Mutations in a nanobody directed at signal recognition particle 19 kDa protein

The target is the signal recognition particle 19 kDa protein from Mesangiospermae.

Target sequence: MNGEVPNIKKWVVFYPVYINSKKTVAEGRRISLAKACENPTCVEIADCCNHLKVPNAIEIDKAYPRDFMQRGRVRVQLKKEDGTLWNPAISSRKQLMLQVAELVPRHPGRTKKQEAPSTSSAAAGSSKPGKGGRKKR

Starting nanobody sequence: EVQLVESGGGLVQPGGSLTLSCAASGFTLSDYNMAWYRQAPGKKRELVAFINIFGLASYMDSVKGRFTISRDNAKNSVYLQMNSLRAEDTAVYYCAAYYLSPDSRSWGQGTLVTVSS

Folding the sequences together gives this model.
Amino acid sequence: MNGEVPNIKKWVVFYPVYINSKKTVAEGRRISLAKACENPTCVEIADCCNHLKVPNAIEIDKAYPRDFMQRGRVRVQLKKEDGTLWNPAISSRKQLMLQVAELVPRHPGRTKKQEAPSTSSAAAGSSKPGKGGRKKR
Amino acid sequence: EVQLVESGGGLVQPGGSLTLSCAASGFTLSDYNMAWYRQAPGKKRELVAFINIFGLASYMDSVKGRFTISRDNAKNSVYLQMNSLRAEDTAVYYCAAYYLSPDSRSWGQGTLVTVSS
């Protein structure tokens, strides 16, 4: 990458709260509880977008408007400049949210080890592995 | 085997500059979003800078204008240029790659940056 800076202001905005099973609809969740995932981070969401082959950017310190304690959001480009989709299965923010919510629990850092980084402000690695050699789950 | 190795830390005076490097092996760095984190003594690890696979960079507010993340795909490396360093930038800095691959990437051991007079 050689320094090209896309105008991300037109990209869709993806706040982690939109898919968080620990938040209510009143608090900002926008998908059903059954389809949501637990405490997703903007870094995890961006990683899922990369897996889905859609351009994305993290805005590290942008807080969710109704809860300034929730920092970080992801901008995602669903359509190319010519109007065609980057991923044919994802034509709307709702479809993106559902796909990402399904992928987050399957992220390698979540499956059992829990060493993966978490939120943008509370990066993972808080616990070290290997005290006594059997502390993993 | 996947590895990330950070280097370039050291002792520097306030207002000084350092360039941190993170060399990746065992995977193609350009296929992954990359990040720099830091952890100061007694504090939680925090995301400092992020660069996506398209080269678009993001920064925490306190380092905007002073830090620049970049990557060099030919060297399979990511860098953090740190200018106008302040005492609050003192921390161990970590490079990270995020992916959904079954082969989890290990975090590097970190590189210590100390900013003091």

All structures and binding outcomes described here are computed predictions rather than measurements.

The first candidate carries W59Y's reverse, Y59W, in CDR2 and Y99R, L100Y and R105V in CDR3, with each chain numbered sequentially. The starting binder cannot be placed reliably on the target, so its contacts are unknown. Following these mutations, the binder is predicted to bind more strongly, and it becomes the best design so far. Binder W59, R99 and V105 graze target I60, D47 and H107, respectively, while binder Y100 has no steady partner. Such light contacts do not explain the gain.

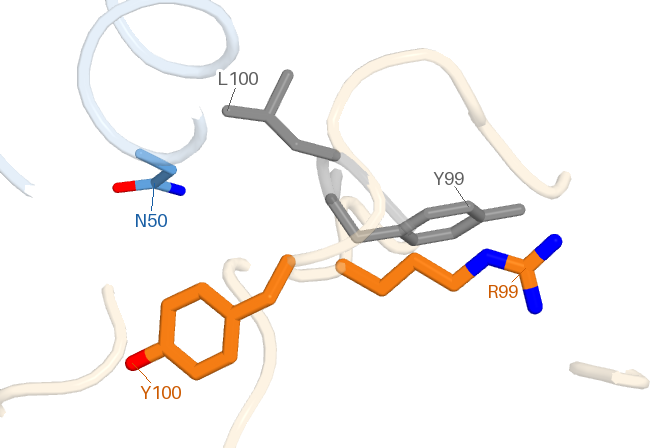
L100Y and Y99R near target N50, with the old binder laid onto the new pose, old side chains in gray, new ones in orange and target residues in blue. Here and below, any dashes link polar atoms that lie close in one sampled model; the text goes by what most predictions agree on, which may be fewer bonds.

The second candidate combines F50K and F54L in CDR2 with Y98F and P102L in CDR3. The original aromatic residues rest against target I58, P55 and V43, respectively, and the proline brushes target P108. The model estimates that these mutations greatly diminish binding. No reliable pose remains, perhaps in part because a charged lysine suits the hydrophobic target I58 poorly.

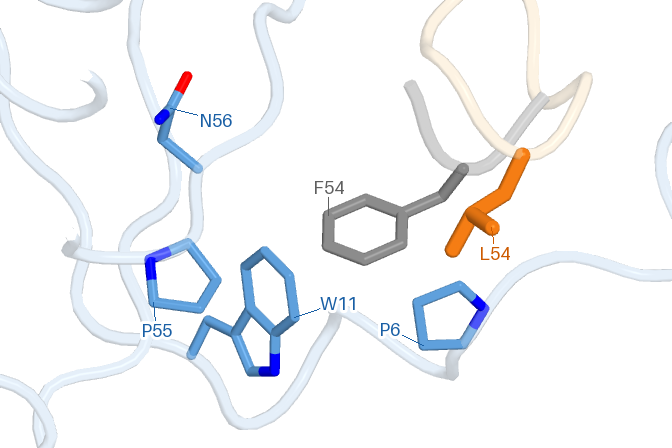
F54L laid onto the earlier pose, near target P6, W11, P55 and N56.

The third candidate introduces F50P, N52V, Y100R and S104R. Binder F50 lies against target I58, N52 skims target N56 and A57, Y100 lacks a steady contact, and S104 grazes target P108. The mutations leave the predicted hold far looser than that of the best design so far. The pose becomes uncertain, and losing the ring at binder position 50 is again one possible cause.

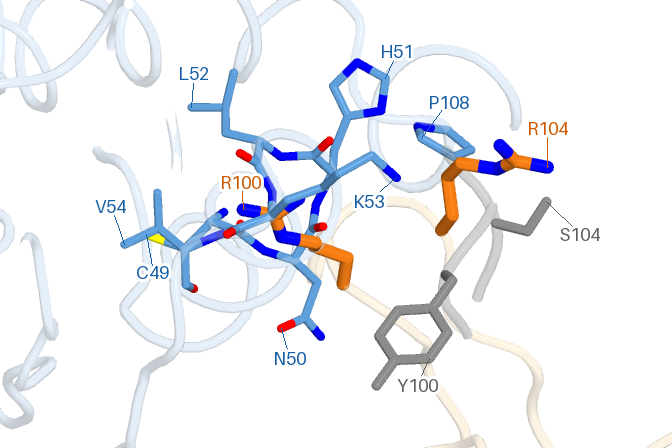
Y100R and S104R laid onto the earlier pose, near target C49 to V54 and P108.

The fourth candidate changes only the CDR3 proline that brushes target P108. P102L, placed in the best design so far, shifts predicted binding unfavorably. The binder no longer has a dependable placement. Since the original contact is light, proline may matter more for restraining the loop than for touching the target.

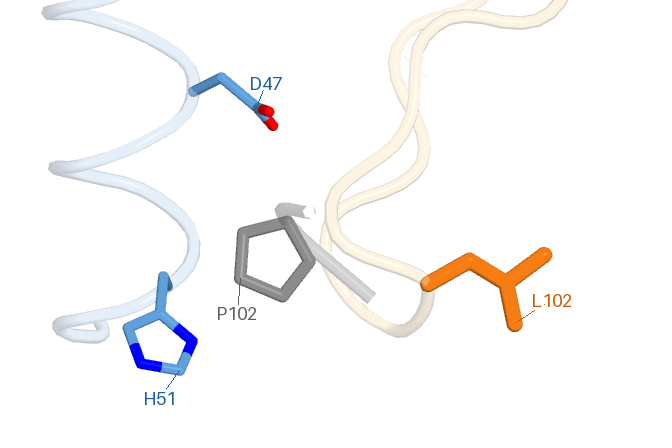
P102L laid onto the earlier pose, near target D47 and H51.

The fifth candidate carries F50G, A57H, S58F and P102R. In CDR2, F50 meets target I58, A57 has no steady partner, and S58 hydrogen-bonds to the backbone of target I58 while resting on I60. Binder P102 grazes target P108. This variant is predicted to bind far less tightly than the best design so far. Its contacts cannot be assigned, but it removes both a ring and a hydroxyl that engage target I58, which plausibly loosens CDR2 from that strand.

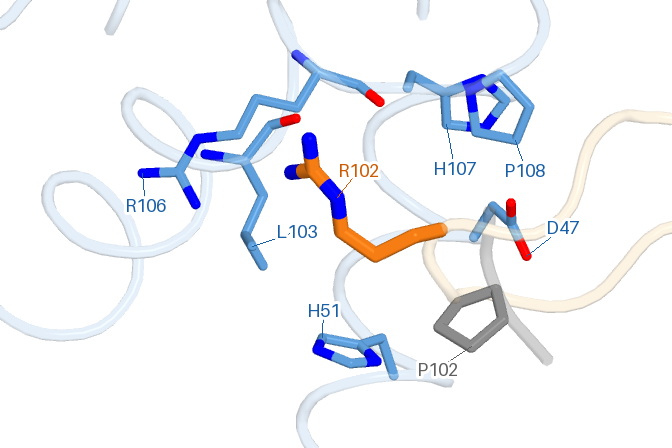
P102R laid onto the earlier pose, near target D47, H51, L103 and R106 to P108.

The sixth candidate pairs L56V in CDR2 with D103N in CDR3. The leucine lightly touches target V5 and A57, and the aspartate target P108. The pair weakens predicted affinity. No pose is well defined. The shorter valine may reach its hydrophobic partners less well, although the two effects cannot be separated.

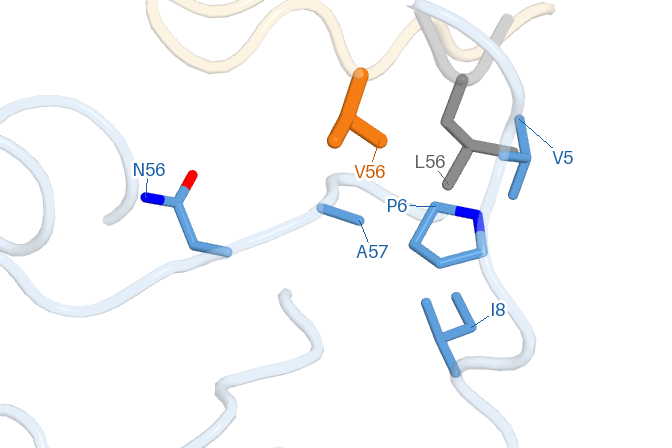
L56V near target V5, P6, I8, N56 and A57.

The seventh candidate contains G55L, P102S, D103L and V105L. Binder G55, in CDR2, makes no steady contact, P102 and D103 skim target P108, and V105 skims target H107. Following these mutations, the binder is expected to bind much more weakly. It has no reliable pose, and replacing a glycine and a proline may disturb the shapes of both loops.

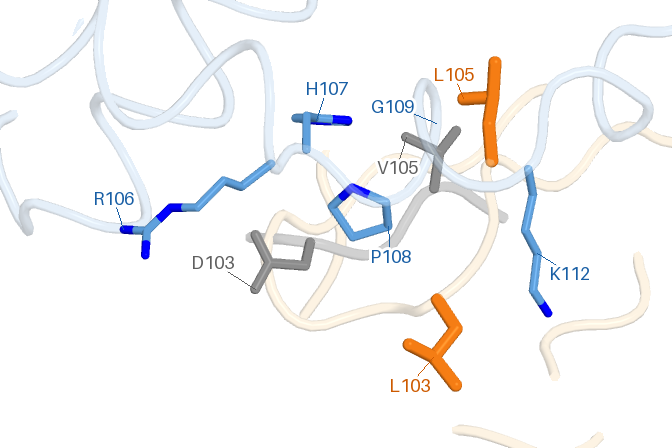
V105L and D103L near target R106 to G109 and K112.

The eighth candidate combines A57T, S58A, R99Y and D103G. Binder A57 has no steady partner, S58 bonds to the backbone of target I58 and lies against I60, and R99 and D103 graze target D47 and P108, respectively. The model estimates that the combination sharply diminishes binding. The placement is uncertain. Alanine cannot make the serine's side-chain hydrogen bond, which is one possible explanation.

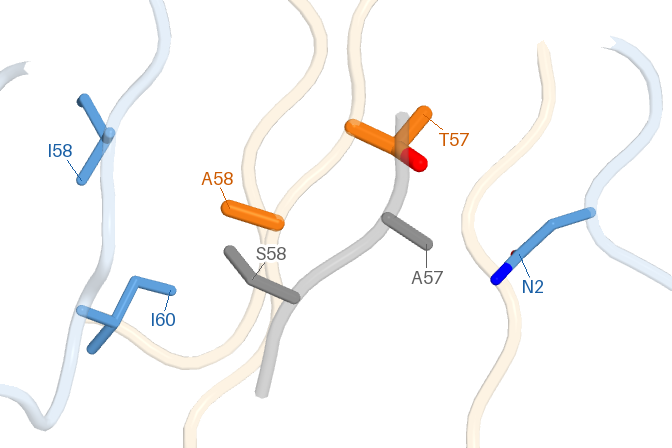
S58A and A57T near target N2, I58 and I60.

The ninth candidate makes G55M and Y100Q, at two positions without steady target contacts. The mutations leave the modelled hold much looser than that of the best design so far. No dependable pose emerges, and the earlier contacts do not account for the loss.

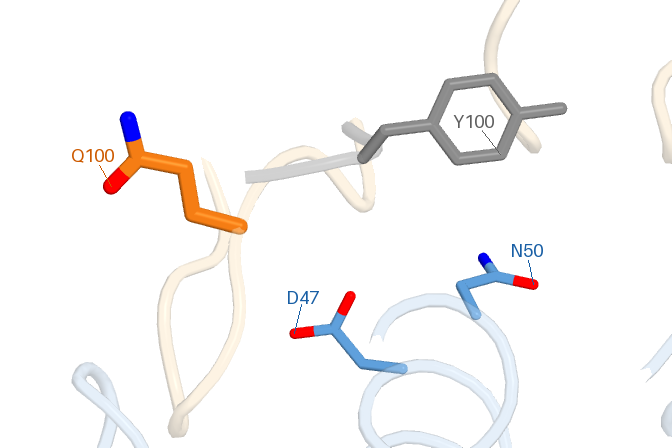
Y100Q laid onto the earlier pose, near target D47 and N50.

The tenth candidate carries D103G alone, replacing the aspartate that grazes target P108. Placed in the best design so far, it shifts predicted binding very favorably and is carried forward. The glycine still only brushes target P108, but binder Y100 now rests against target R106, and the backbone of binder V105 hydrogen-bonds to target Q114. Glycine probably allows CDR3 a conformation that seats its neighbors better. Asparagine and leucine, tried here alongside other mutations, also remove the charge but offer no such freedom. The eighth candidate's loss now appears to stem from its other mutations.

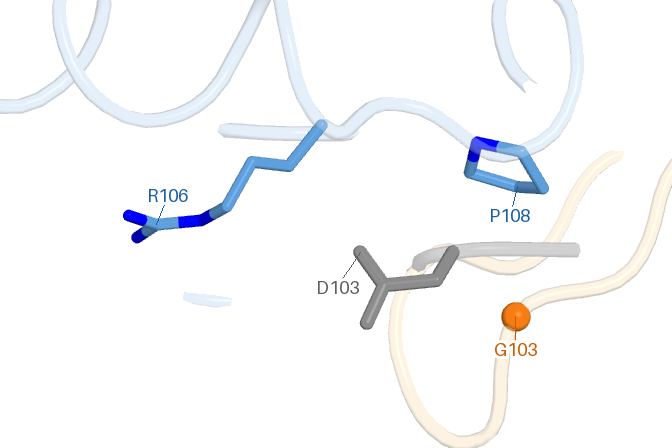
D103G near target R106 and P108.

The eleventh candidate introduces F50W, N52Y, L56V and Y100Q. In the best design so far, binder F50 covers target V43 and I58, N52 hydrogen-bonds to the backbone of target N56, and L56 meets target P6. Binder Y100 now nestles among target D47, C48, H51, L103, R106, H107 and P108, bonding through its backbone to D47 and through its hydroxyl to the backbone of L103. This variant is predicted to bind far less tightly. It cannot be placed reliably. Glutamine probably fills the tyrosine's site poorly, and the larger rings may crowd the CDR2 contact.

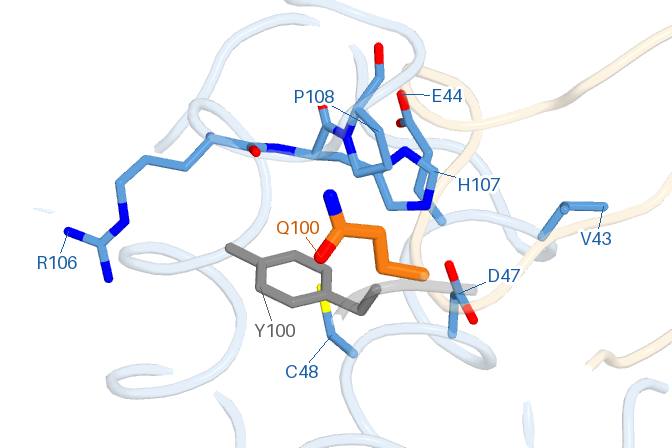
Y100Q laid onto the earlier pose, near target V43, E44, D47, C48 and R106 to P108.

The twelfth candidate carries F50R, F54H, Y100F and G103R. Binder F50 lies on target V43 and I58, F54 lies on target P55, Y100 occupies the site just described, and G103 skims target P108. Together the mutations greatly weaken predicted affinity. The pose is unresolved. The arginines are plausible causes, since one brings charge to a hydrophobic patch and the other removes the glycine's flexibility.

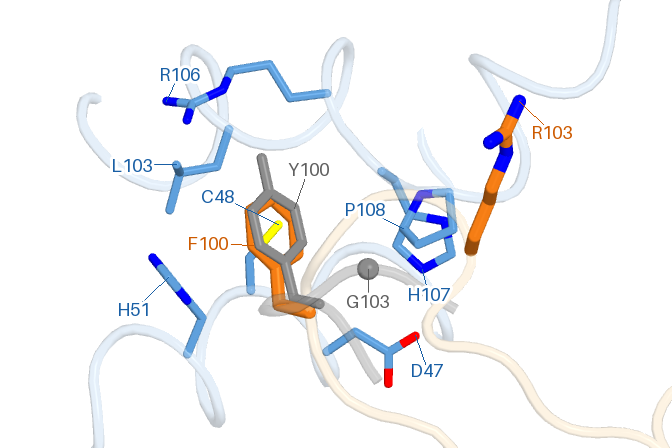
Y100F and G103R near target D47, C48, H51, L103 and R106 to P108.

The thirteenth candidate isolates Y100F, removing the hydroxyl that bonds to the backbone of target L103. Following this mutation, the binder is predicted to bind more weakly. Phenylalanine keeps the same packing partners, but the hydrogen bonds to target L103 and D47 both disappear, and binder V105 loses contact with target G109. The ring thus seems sufficient to occupy the site, while the hydroxyl probably helps to fix the loop there.

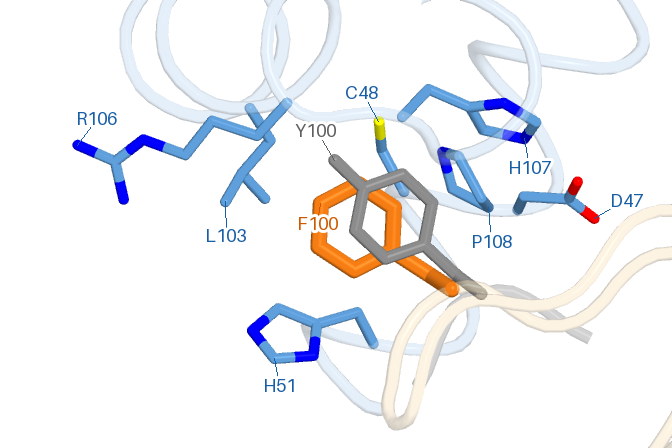
Y100F among target D47, C48, H51, L103 and R106 to P108.

The fourteenth candidate pairs A57P with Y98F. Binder A57 has no steady contact, and Y98 rests on target V43. The model estimates that the pair boosts binding, and both mutations are kept. Binder P57 likewise lacks a steady partner, F98 stays against target V43, and V105 loses its contact with target G109, so the contacts do not explain the gain. Proline may stiffen CDR2, or phenylalanine may better suit the nonpolar valine.

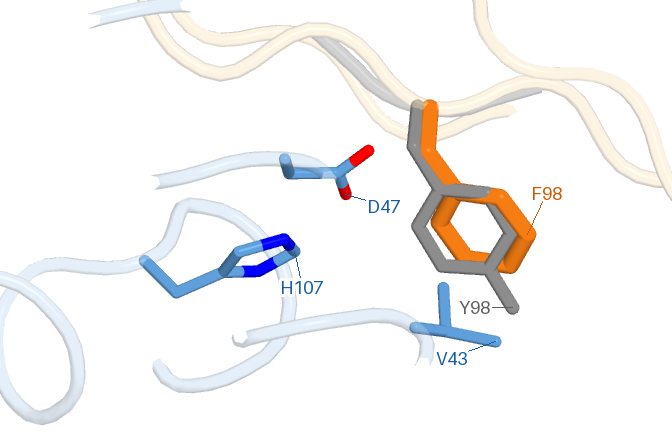
Y98F near target V43, D47 and H107.

The fifteenth candidate combines F54S, L56I, W59Y and S104G. Binder F54 lies against target M1 and P55, and L56 against target P6, while W59 and S104 graze target I60 and P108, respectively. The mutations leave the predicted hold tighter than that of the best design so far, and all are kept. Binder S54 has no steady contact, I56 settles against target V5 and A57, and Y59 and G104 retain the light contacts of their predecessors. A better fit of isoleucine or added freedom in CDR3 may outweigh the lost aromatic packing, but neither is tested alone.

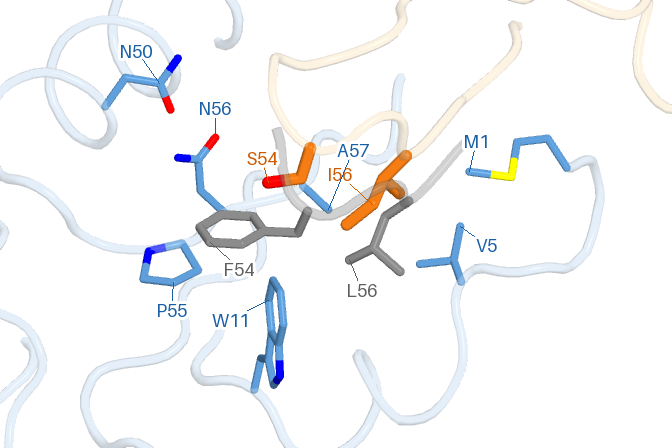
L56I and F54S near target M1, V5, W11, N50 and P55 to A57.

This candidate is the best design overall and is predicted to bind far better than the start. With position 59 restored to tyrosine, it carries F54S, L56I, A57P, Y98F, Y99R, L100Y, D103G, S104G and R105V, and its interface is modelled with confidence.

Final nanobody sequence: EVQLVESGGGLVQPGGSLTLSCAASGFTLSDYNMAWYRQAPGKKRELVAFINISGIPSYMDSVKGRFTISRDNAKNSVYLQMNSLRAEDTAVYYCAAFRYSPGGVSWGQGTLVTVSS

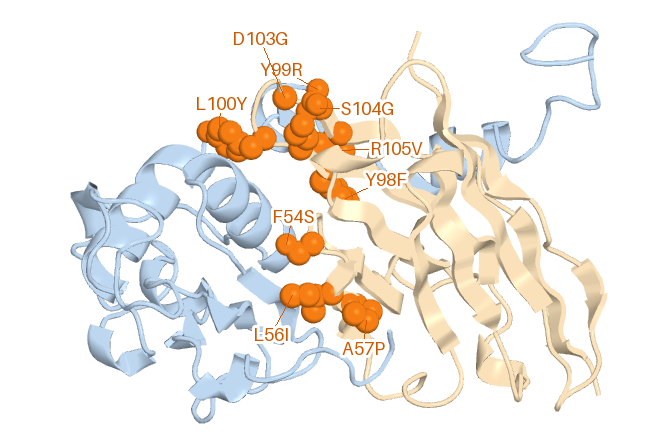
The final complex, with the target in pale blue, the binder in pale orange and side chains that differ from the start as orange spheres.

Against this target, the predictions favor a binder anchored by both CDR3 and CDR2. In CDR3 they favor tyrosine at position 100, whose ring fits among target D47, C48, H51 and R106 to P108 and whose hydroxyl reaches the backbone of target L103. Proline at binder position 102 and glycine at 103 appear to shape this loop, and all three preferences are supported by single mutations. Nonpolar binder F98 and V105 add packing against target V43 and P108, respectively.

In CDR2, where the evidence comes from combined mutations, the predictions favor phenylalanine at 50 over target V43 and I58, and isoleucine at 56 against target V5 and A57. They also favor the small polar N52 and S58, which bond to the backbone of the target strand at N56 and I58. Several untested positions complete the modelled interface: binder N33 bonds to target D47 and N50, binder I53 meets target N50, and the framework touches target I60, D61, P117 and A124, although binder D61 sits close to the like charge of target D61. The predictions argue against replacing binder Y100 or P102, and against combinations that replace F50, remove the hydrogen-bonding side chains at 52 or 58, or add bulk at 55 or 103.